Client: A tryptophan sits in a loop at the site I care about on HigB1, a probable endoribonuclease from Mycobacterium tuberculosis.

The target is: MPPPDPAAMGTWKFFRASVDGRPVFKKEFDKLPDQARAALIVLMQRYLVGDLAAGSIKPIRGDILELRWHEANNHFRVLFFRWGQHPVALTAFYKNQQKTPKTKIETALDRQKIWKRAFGDTPPI

My starting nanobody, numbered sequentially along the chain, is: EVQLVESGGGLVQPGGSLRLSCAASGRTSNLNNMAWYRQAPGKGRELVAGIIFEFYKKYADSVKGRFTISRDNAKNTLYLQMNSLRPEDTAVYYCAAAYNSRASASFLSEGDFDYWGQGTLVTVSS

Predicted structure:
């Protein structure tokens, strides 16, 4: 099998409510501390090539997955789903406990529906 | 393959401004991890600014507040807006790029970028 073509591989998409919508995910991500943002970016890159350590990704509810990083008791999360070969980052947040808040899960599920309505249930070919 | 071509360099007075451009051509899909490096004569090449996944931006401390990295995805062009230029900004400026799926864990080193332009000279002098 030839190696995957990086120009044709899936890549991260970032939530907005419409094609020309506001960059909602970016604004949430930018509120996180520098160290958490850098660590999460590294994990997003490793996800694309299947090079994540065990425990970096957890299923949450339905199709929603959680990308996880922490330092001491400070937990940083990105909730996402797979849209064909593209992971779509839905929300990013900090929490001071391990359990993912119900409100963040509900936000991710709502944004997944909005994304699919705006961009389709599957990506274009 | 990928080709990167820088432009916009030149001679400018201290306090002035320049906008550098880097046009990417070839197999540019998912080529969204990009950066500007610079190299002054007799010195090593250093990161100036980077942009990862089209939105995550990072700046060297020496240029924060003065330089702005940005990208026009439709034109596959990376920009560096340089304001309040100082003589110590004098250098050859290089554009660098990597695909989003690049497995390197760090965009803090030159080894994380697969493609490089040939550079554009910026001279800040009276």
């Amino acid at each position: 099998m030839p190696p995957p073509d990086p120009a044709a591989m899936g890549t991260w998409k970032f939530f907005r409510a419409s094609v020309d919508g506001r960059p909602v995910f970016k604004k949430e991500f930018d509120k996180l501390p520098d160290q958490a943002r850098a660590a999460l970016i590294v994990l997003m890159q490793r996800y694309l090539v299947g090079d994540l350590a065990a425990g970096s990704i957890k299923p949450i509810r339905g199709d929603i997955l959680e990308l996880r990083w922490h330092e001491a008791n400070n937990h940083f999360r990105v909730l996402f789903f797979r849209w064909g070969q593209h992971p779509v980052a839905l929300t990013a947040f900090y929490k001071n406990q391990q359990k993912t808040p119900k409100t963040k899960i509900e936000t991710a599920l709502d944004r997944q529906k909005i994304w699919k309505r705006a961009f389709g249930d599957t990506p274009p070919i | 393959e990928v080709q990167l071509v820088e432009s916009g360099g030149g001679l400018v007075q201290p306090g002035g401004s320049l906008r550098l451009s880097c046009a990417a051509s070839g197999r540019t899909s998912n080529l969204n991890n990009m950066a500007w490096y610079r190299q002054a004569p007799g010195k090593g090449r250093e990161l100036v600014a980077g942009i990862i996944f089209e939105f995550y931006k990072k700046y060297a401390d020496s240029v924060k507040g003065r330089f702005t990295i940005s990208r026009d995805n439709a034109k596959n062009t990376l920009y560096l807006q340089m304001n309040s230029l100082r003589p110590e900004d004098t250098a050859v400026y290089y554009c660098a790029a990597a695909y989003n799926s690049r497995a390197s864990a760090s965009f803090l080193s030159e080894g994380d970028f697969d493609y490089w332009g040939q550079g554009t000279l910026v001279t800040v002098s009276s």

Consultant: The structures and outcomes here are all computed, so each verdict reflects a predicted interface and not an experiment.

Client: What happens with Phe53Val and Tyr56Glu in the binder's CDR2?

Consultant: Phe53 nestles among target Trp12, Phe14, Ile41, Met44, Gln45 and Leu48, while Tyr56 rests on Arg37 and Ile41. This variant ranks far worse. Valine reaches only Ile41 and Gln45, and glutamate forms a salt bridge with target Arg37 but lies near Asp30. Lost packing and charge repulsion may both contribute, and the starting sequence remains the working design.

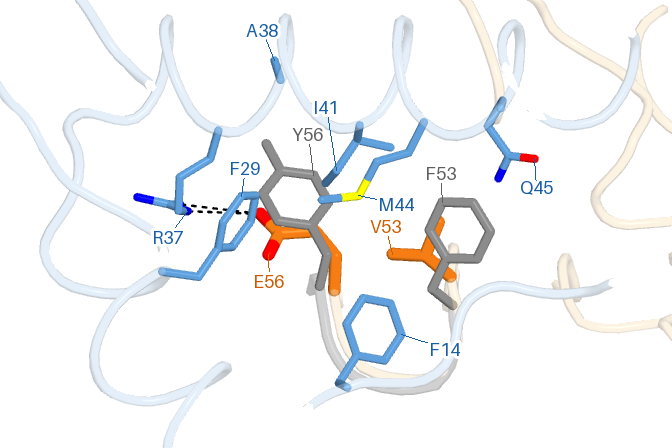
Phe53Val and Tyr56Glu, with old side chains gray, new ones orange, and target residues including Phe14, Arg37 and Ile41 blue. In every panel, a dashed line is a polar contact in that particular model; the text counts only contacts that most of the models share.

Client: And Ser101Lys with Arg102Gln, in CDR3?

Consultant: Ser101 touches target Met9, and Arg102 grazes Gln45. Predicted binding is essentially unchanged, so neither edit is kept. Gln102 hydrogen-bonds to target Asp51, but Lys101 only brushes Gln45, and binder Asn100 loses its bond to Thr11. The gains and losses may cancel.

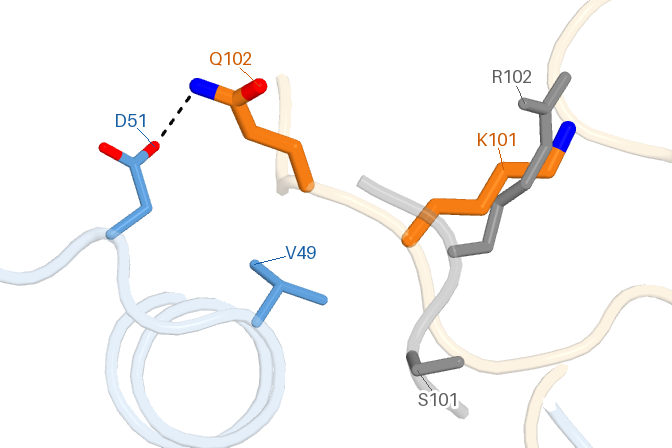
Ser101Lys and Arg102Gln near target Val49 and Asp51, with the old binder overlaid on the new pose.

Client: What about Phe55Ile with Asn100Arg?

Consultant: Phe55, in CDR2, lies against target Phe14, Lys26 and Phe29, and Asn100, in CDR3, hydrogen-bonds to Thr11. The variant is predicted to bind better and becomes the working design. Ile55 keeps the ring's partners and adds Ile41, Arg100 meets target Val49, and binder Tyr56 gains a hydrogen bond to Asp34. The branched side chain may fit this hydrophobic patch more snugly, though either edit could be responsible.

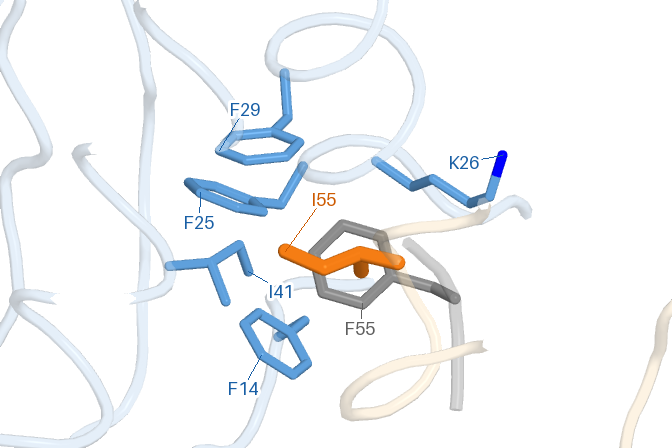
Phe55Ile among target Phe14, Phe25, Lys26, Phe29 and Ile41.

Client: How does Ile55Phe with Phe107Gly fare?

Consultant: Ile55 has the contacts just described, and Phe107, in CDR3, covers target Ile41 and Val42. The calculation disfavors this pair. Phe55 misses Ile41, Gly107 scarcely reaches Gln45, and binder Tyr56 loses its bond to Asp34. Both edits remove packing around Ile41, a plausible cause.

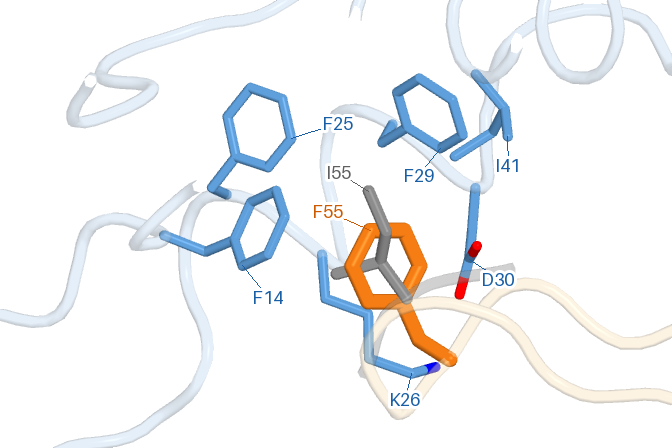
Ile55Phe beside target Phe14, Lys26, Phe29 and Ile41.

Client: What do Ser101Leu and Ala103Ser do?

Consultant: Ser101 now hydrogen-bonds to target Gln45, partly through backbone, while Ala103 has no lasting partner. The variant ranks about level and is set aside. Leu101 retains only the backbone bond, and Ser103 adds a backbone bond to the same glutamine, perhaps an even trade.

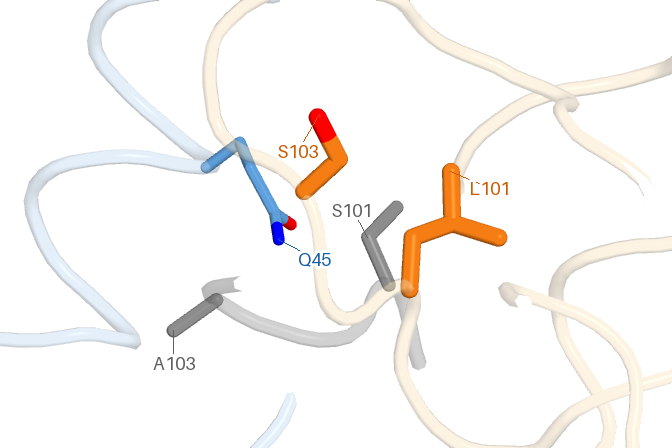
Ser101Leu and Ala103Ser by target Gln45, with the old binder overlaid on the new pose.

Client: And Asn33Gln with Ile55Lys?

Consultant: Asn33, in CDR1, hydrogen-bonds to target Gln45, and Ile55 occupies the patch around Phe14 and Phe29. Predicted binding is sharply reduced. The binder cannot be placed reliably, so its new contacts are unknown. A positive charge among hydrophobic residues and beside target Lys26 is probably costly, but the longer glutamine may also matter.

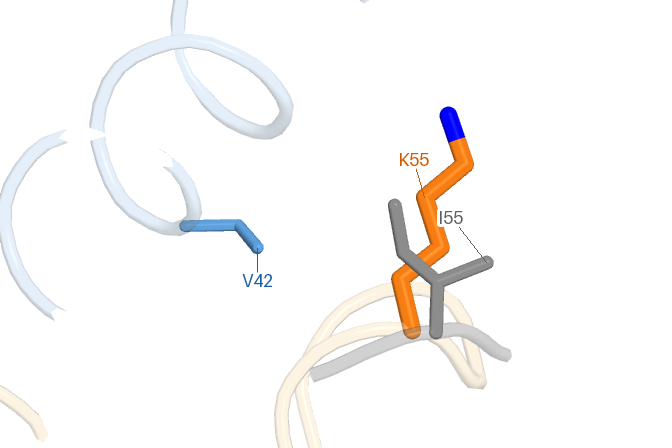
Ile55Lys with target Val42, the old binder overlaid on the new pose.

Client: What about Phe53Tyr with Glu54Tyr?

Consultant: Phe53 fills the pocket by target Trp12 and Met44, and Glu54 leans on Phe14. This variant ranks far worse, again without a trustworthy pose. The pocket may not tolerate a buried hydroxyl, or the added ring at 54 may crowd it, but no contacts settle the question.

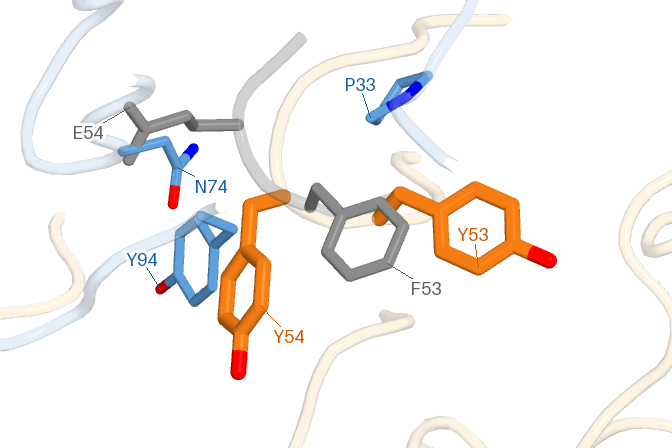
Phe53Tyr and Glu54Tyr with target Pro33, Asn74 and Tyr94, the old binder overlaid on the new pose.

Client: Suppose Ile55Phe is paired with Ser109Leu?

Consultant: Ile55 touches target Phe14, Lys26, Phe29 and Ile41, whereas Ser109, in CDR3, makes no consistent contact. The variant is predicted to bind worse. Leu109 finds no partner either, Phe55 again misses Ile41, and binder Tyr56 again loses its bond to Asp34. Seeing the same losses with different companion edits suggests that isoleucine suits position 55 better.

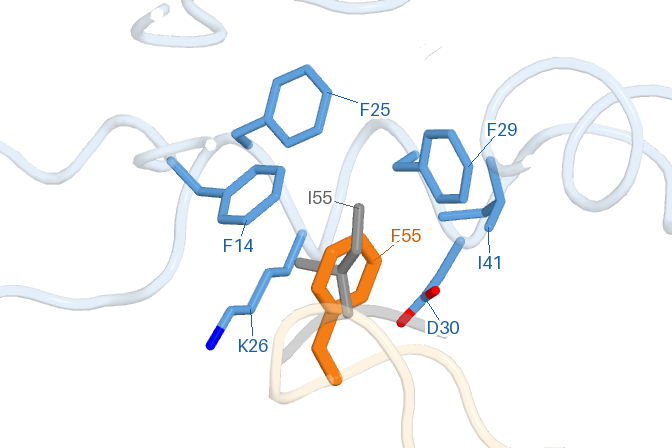
Ile55Phe with target Phe14, Phe29, Asp30 and Ile41.

Client: How about Asn30Gln and Ser101Gln?

Consultant: Asn30, in CDR1, hydrogen-bonds to the target backbone at Pro6 and Met9 and touches Thr11, while Ser101 bonds to Gln45. Predicted binding is slightly reduced. The pose shifts, with Gln30 bonding to target Asp5 and the Ala8 backbone, and Gln101 touching Val42 while keeping the backbone bond to Gln45. Binder Arg27 loses its salt bridge to Asp5, so the new contacts may not quite repay those displaced.

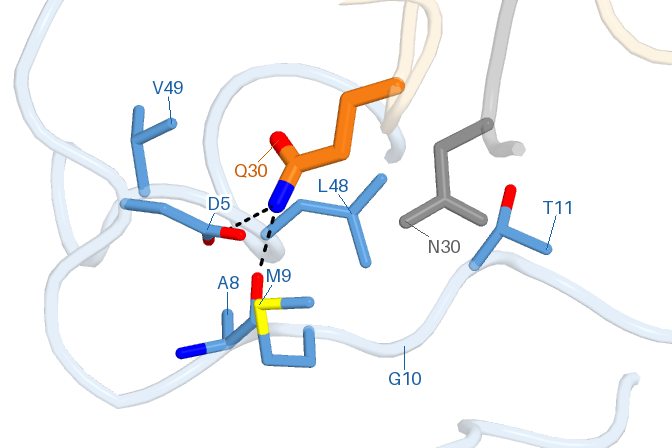
Asn30Gln near target Asp5, Ala8, Met9 and Thr11.

Client: What comes of Ala103Ser with Ser106Leu?

Consultant: Neither CDR3 residue holds a steady contact beforehand. The variant ranks slightly better, and both edits join the working design. Ser103 makes a backbone hydrogen bond with target Gln45, and Leu106 settles against Ile41 and Gln45. Binder Phe107 meanwhile leaves Ile41 and Val42, so one hydrophobic contact largely replaces another, which may explain the small gain.

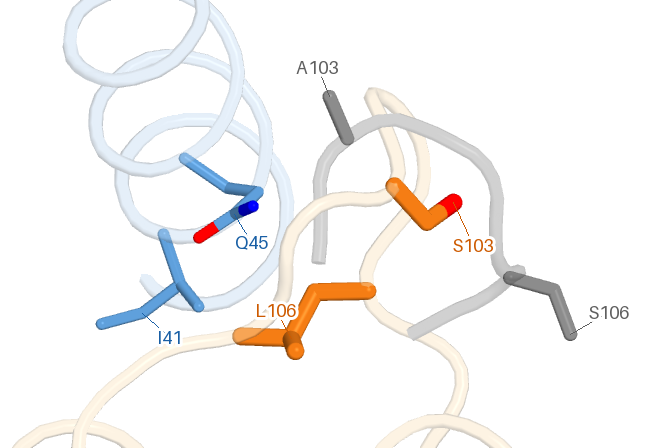
Ser106Leu and Ala103Ser by target Ile41 and Gln45, with the old binder overlaid on the new pose.

Client: And Arg27Tyr with Phe53Leu?

Consultant: Arg27, in CDR1, pairs with target Asp5, and Phe53 sits in its pocket. This variant is disfavored by the calculation. Tyr27 trades the salt bridge for packing on target Pro6 and Ala7 and a bond to the Ala7 backbone. Leu53 keeps Ile41, Met44 and Gln45 but loses Trp12, Phe14 and Leu48. Hydrophobicity alone seems insufficient there, although the missing charge pair could share the blame.

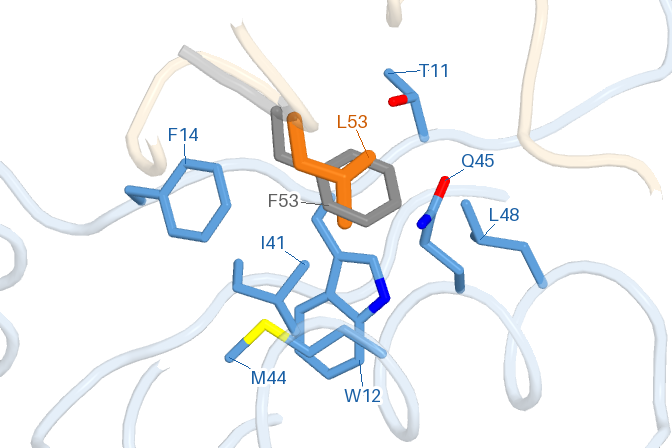
Phe53Leu among target Trp12, Phe14, Ile41, Met44, Gln45 and Leu48.

Client: What about Ser101Leu with Ser104Lys?

Consultant: Ser101 has a backbone bond with target Gln45, and Ser104 touches and hydrogen-bonds to Asp51. Predicted binding is improved, and the working design takes both edits. Leu101 preserves the backbone bond, while Lys104 forms a salt bridge with Asp51. That charge pairing is the likelier reason, since leucine adds no contact, but no variant isolates it.

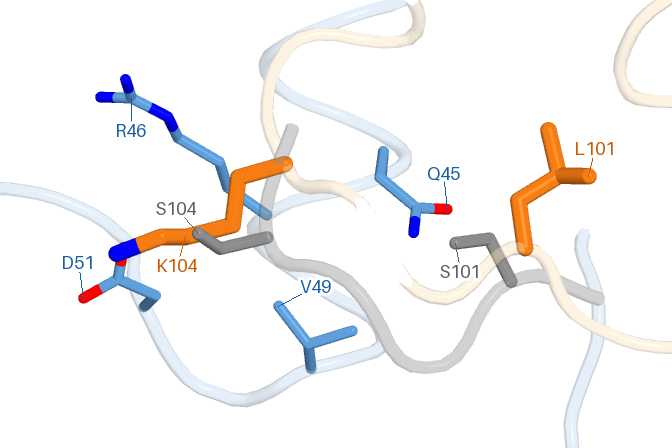
Ser104Lys and Ser101Leu near target Gln45, Arg46, Val49 and Asp51.

Client: How do Arg102Lys and Phe107Val fare?

Consultant: Arg102 only skims target Gln45, and Phe107 now has no stable partner. The ranking hardly moves, so the working design stays. Lys102 likewise skims Gln45, and Val107 remains unengaged. These positions probably tolerate the edits because they now contribute little to the interface.

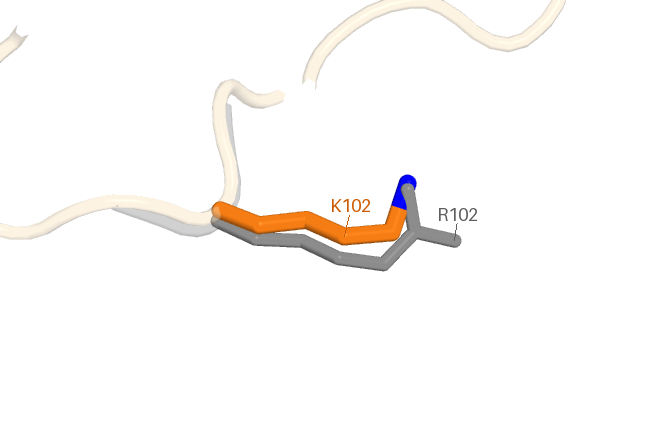
Arg102Lys, with no target residue near enough to draw.

Client: And Arg100Asn with Lys104Ser?

Consultant: Arg100 now lies along target Met9 and Leu48 and hydrogen-bonds to the backbones of Gly10 and Leu48, while Lys104 pairs with Asp51. The variant is predicted to bind worse. Asn100 touches only Val49, Ser104 bonds to target Arg46, and the backbone bonds from binder Leu101 and Ser103 to Gln45 disappear. The long, basic side chains may together hold CDR3 in place.

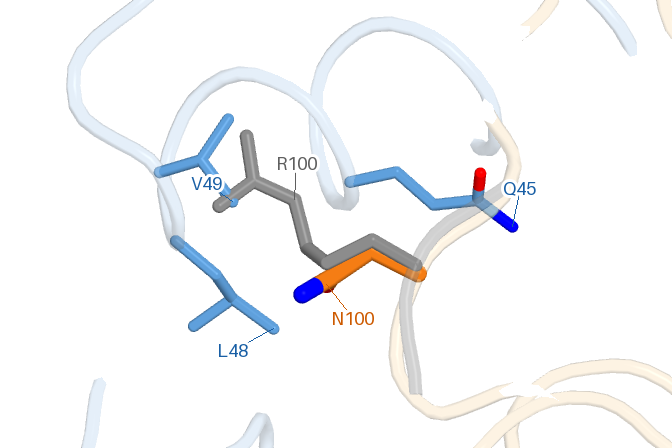
Arg100Asn near target Gln45, Leu48 and Val49, with the old binder overlaid on the new pose.

Client: Which design ranks best overall?

Consultant: The one carrying Phe55Ile, Asn100Arg, Ser101Leu, Ala103Ser, Ser104Lys and Ser106Leu. It is predicted to bind far better than the start, with a confidently modelled interface.

Its sequence is: EVQLVESGGGLVQPGGSLRLSCAASGRTSNLNNMAWYRQAPGKGRELVAGIIFEIYKKYADSVKGRFTISRDNAKNTLYLQMNSLRPEDTAVYYCAAAYRLRSKALFLSEGDFDYWGQGTLVTVSS

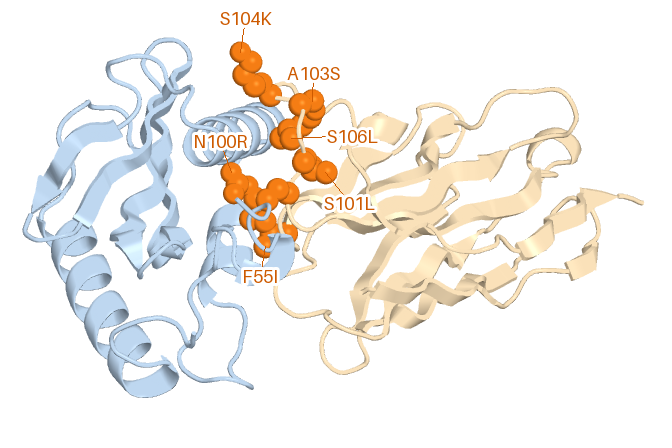
The final complex, with the target pale blue, the binder pale orange, and side chains that differ from the start as orange spheres.

Client: So what does this target want from a binder?

Consultant: Because the edits come in pairs, individual preferences are inferences. The predictions favor a hydrophobic CDR2 core, with phenylalanine at 53 against target Trp12 and Phe14, isoleucine at 55 reaching Phe29 and Ile41, and tyrosine at 56 spanning Asp34 to Ile41.

In CDR3, they favor arginine at 100 to reach the target backbone, lysine at 104 opposite Asp51, backbone bonds from 101 and 103 to Gln45 and, modestly, leucine at 106 over Ile41. In CDR1, they favor keeping Arg27 opposite target Asp5 and Asn30 against the nearby backbone. Binder positions 101 and 102 look tolerant, as does 107 once Leu106 is present.

The calculation disfavors variants that shrink the ring at 53 or give it a hydroxyl, put charge at 55 or 56, or shorten both basic side chains at 100 and 104.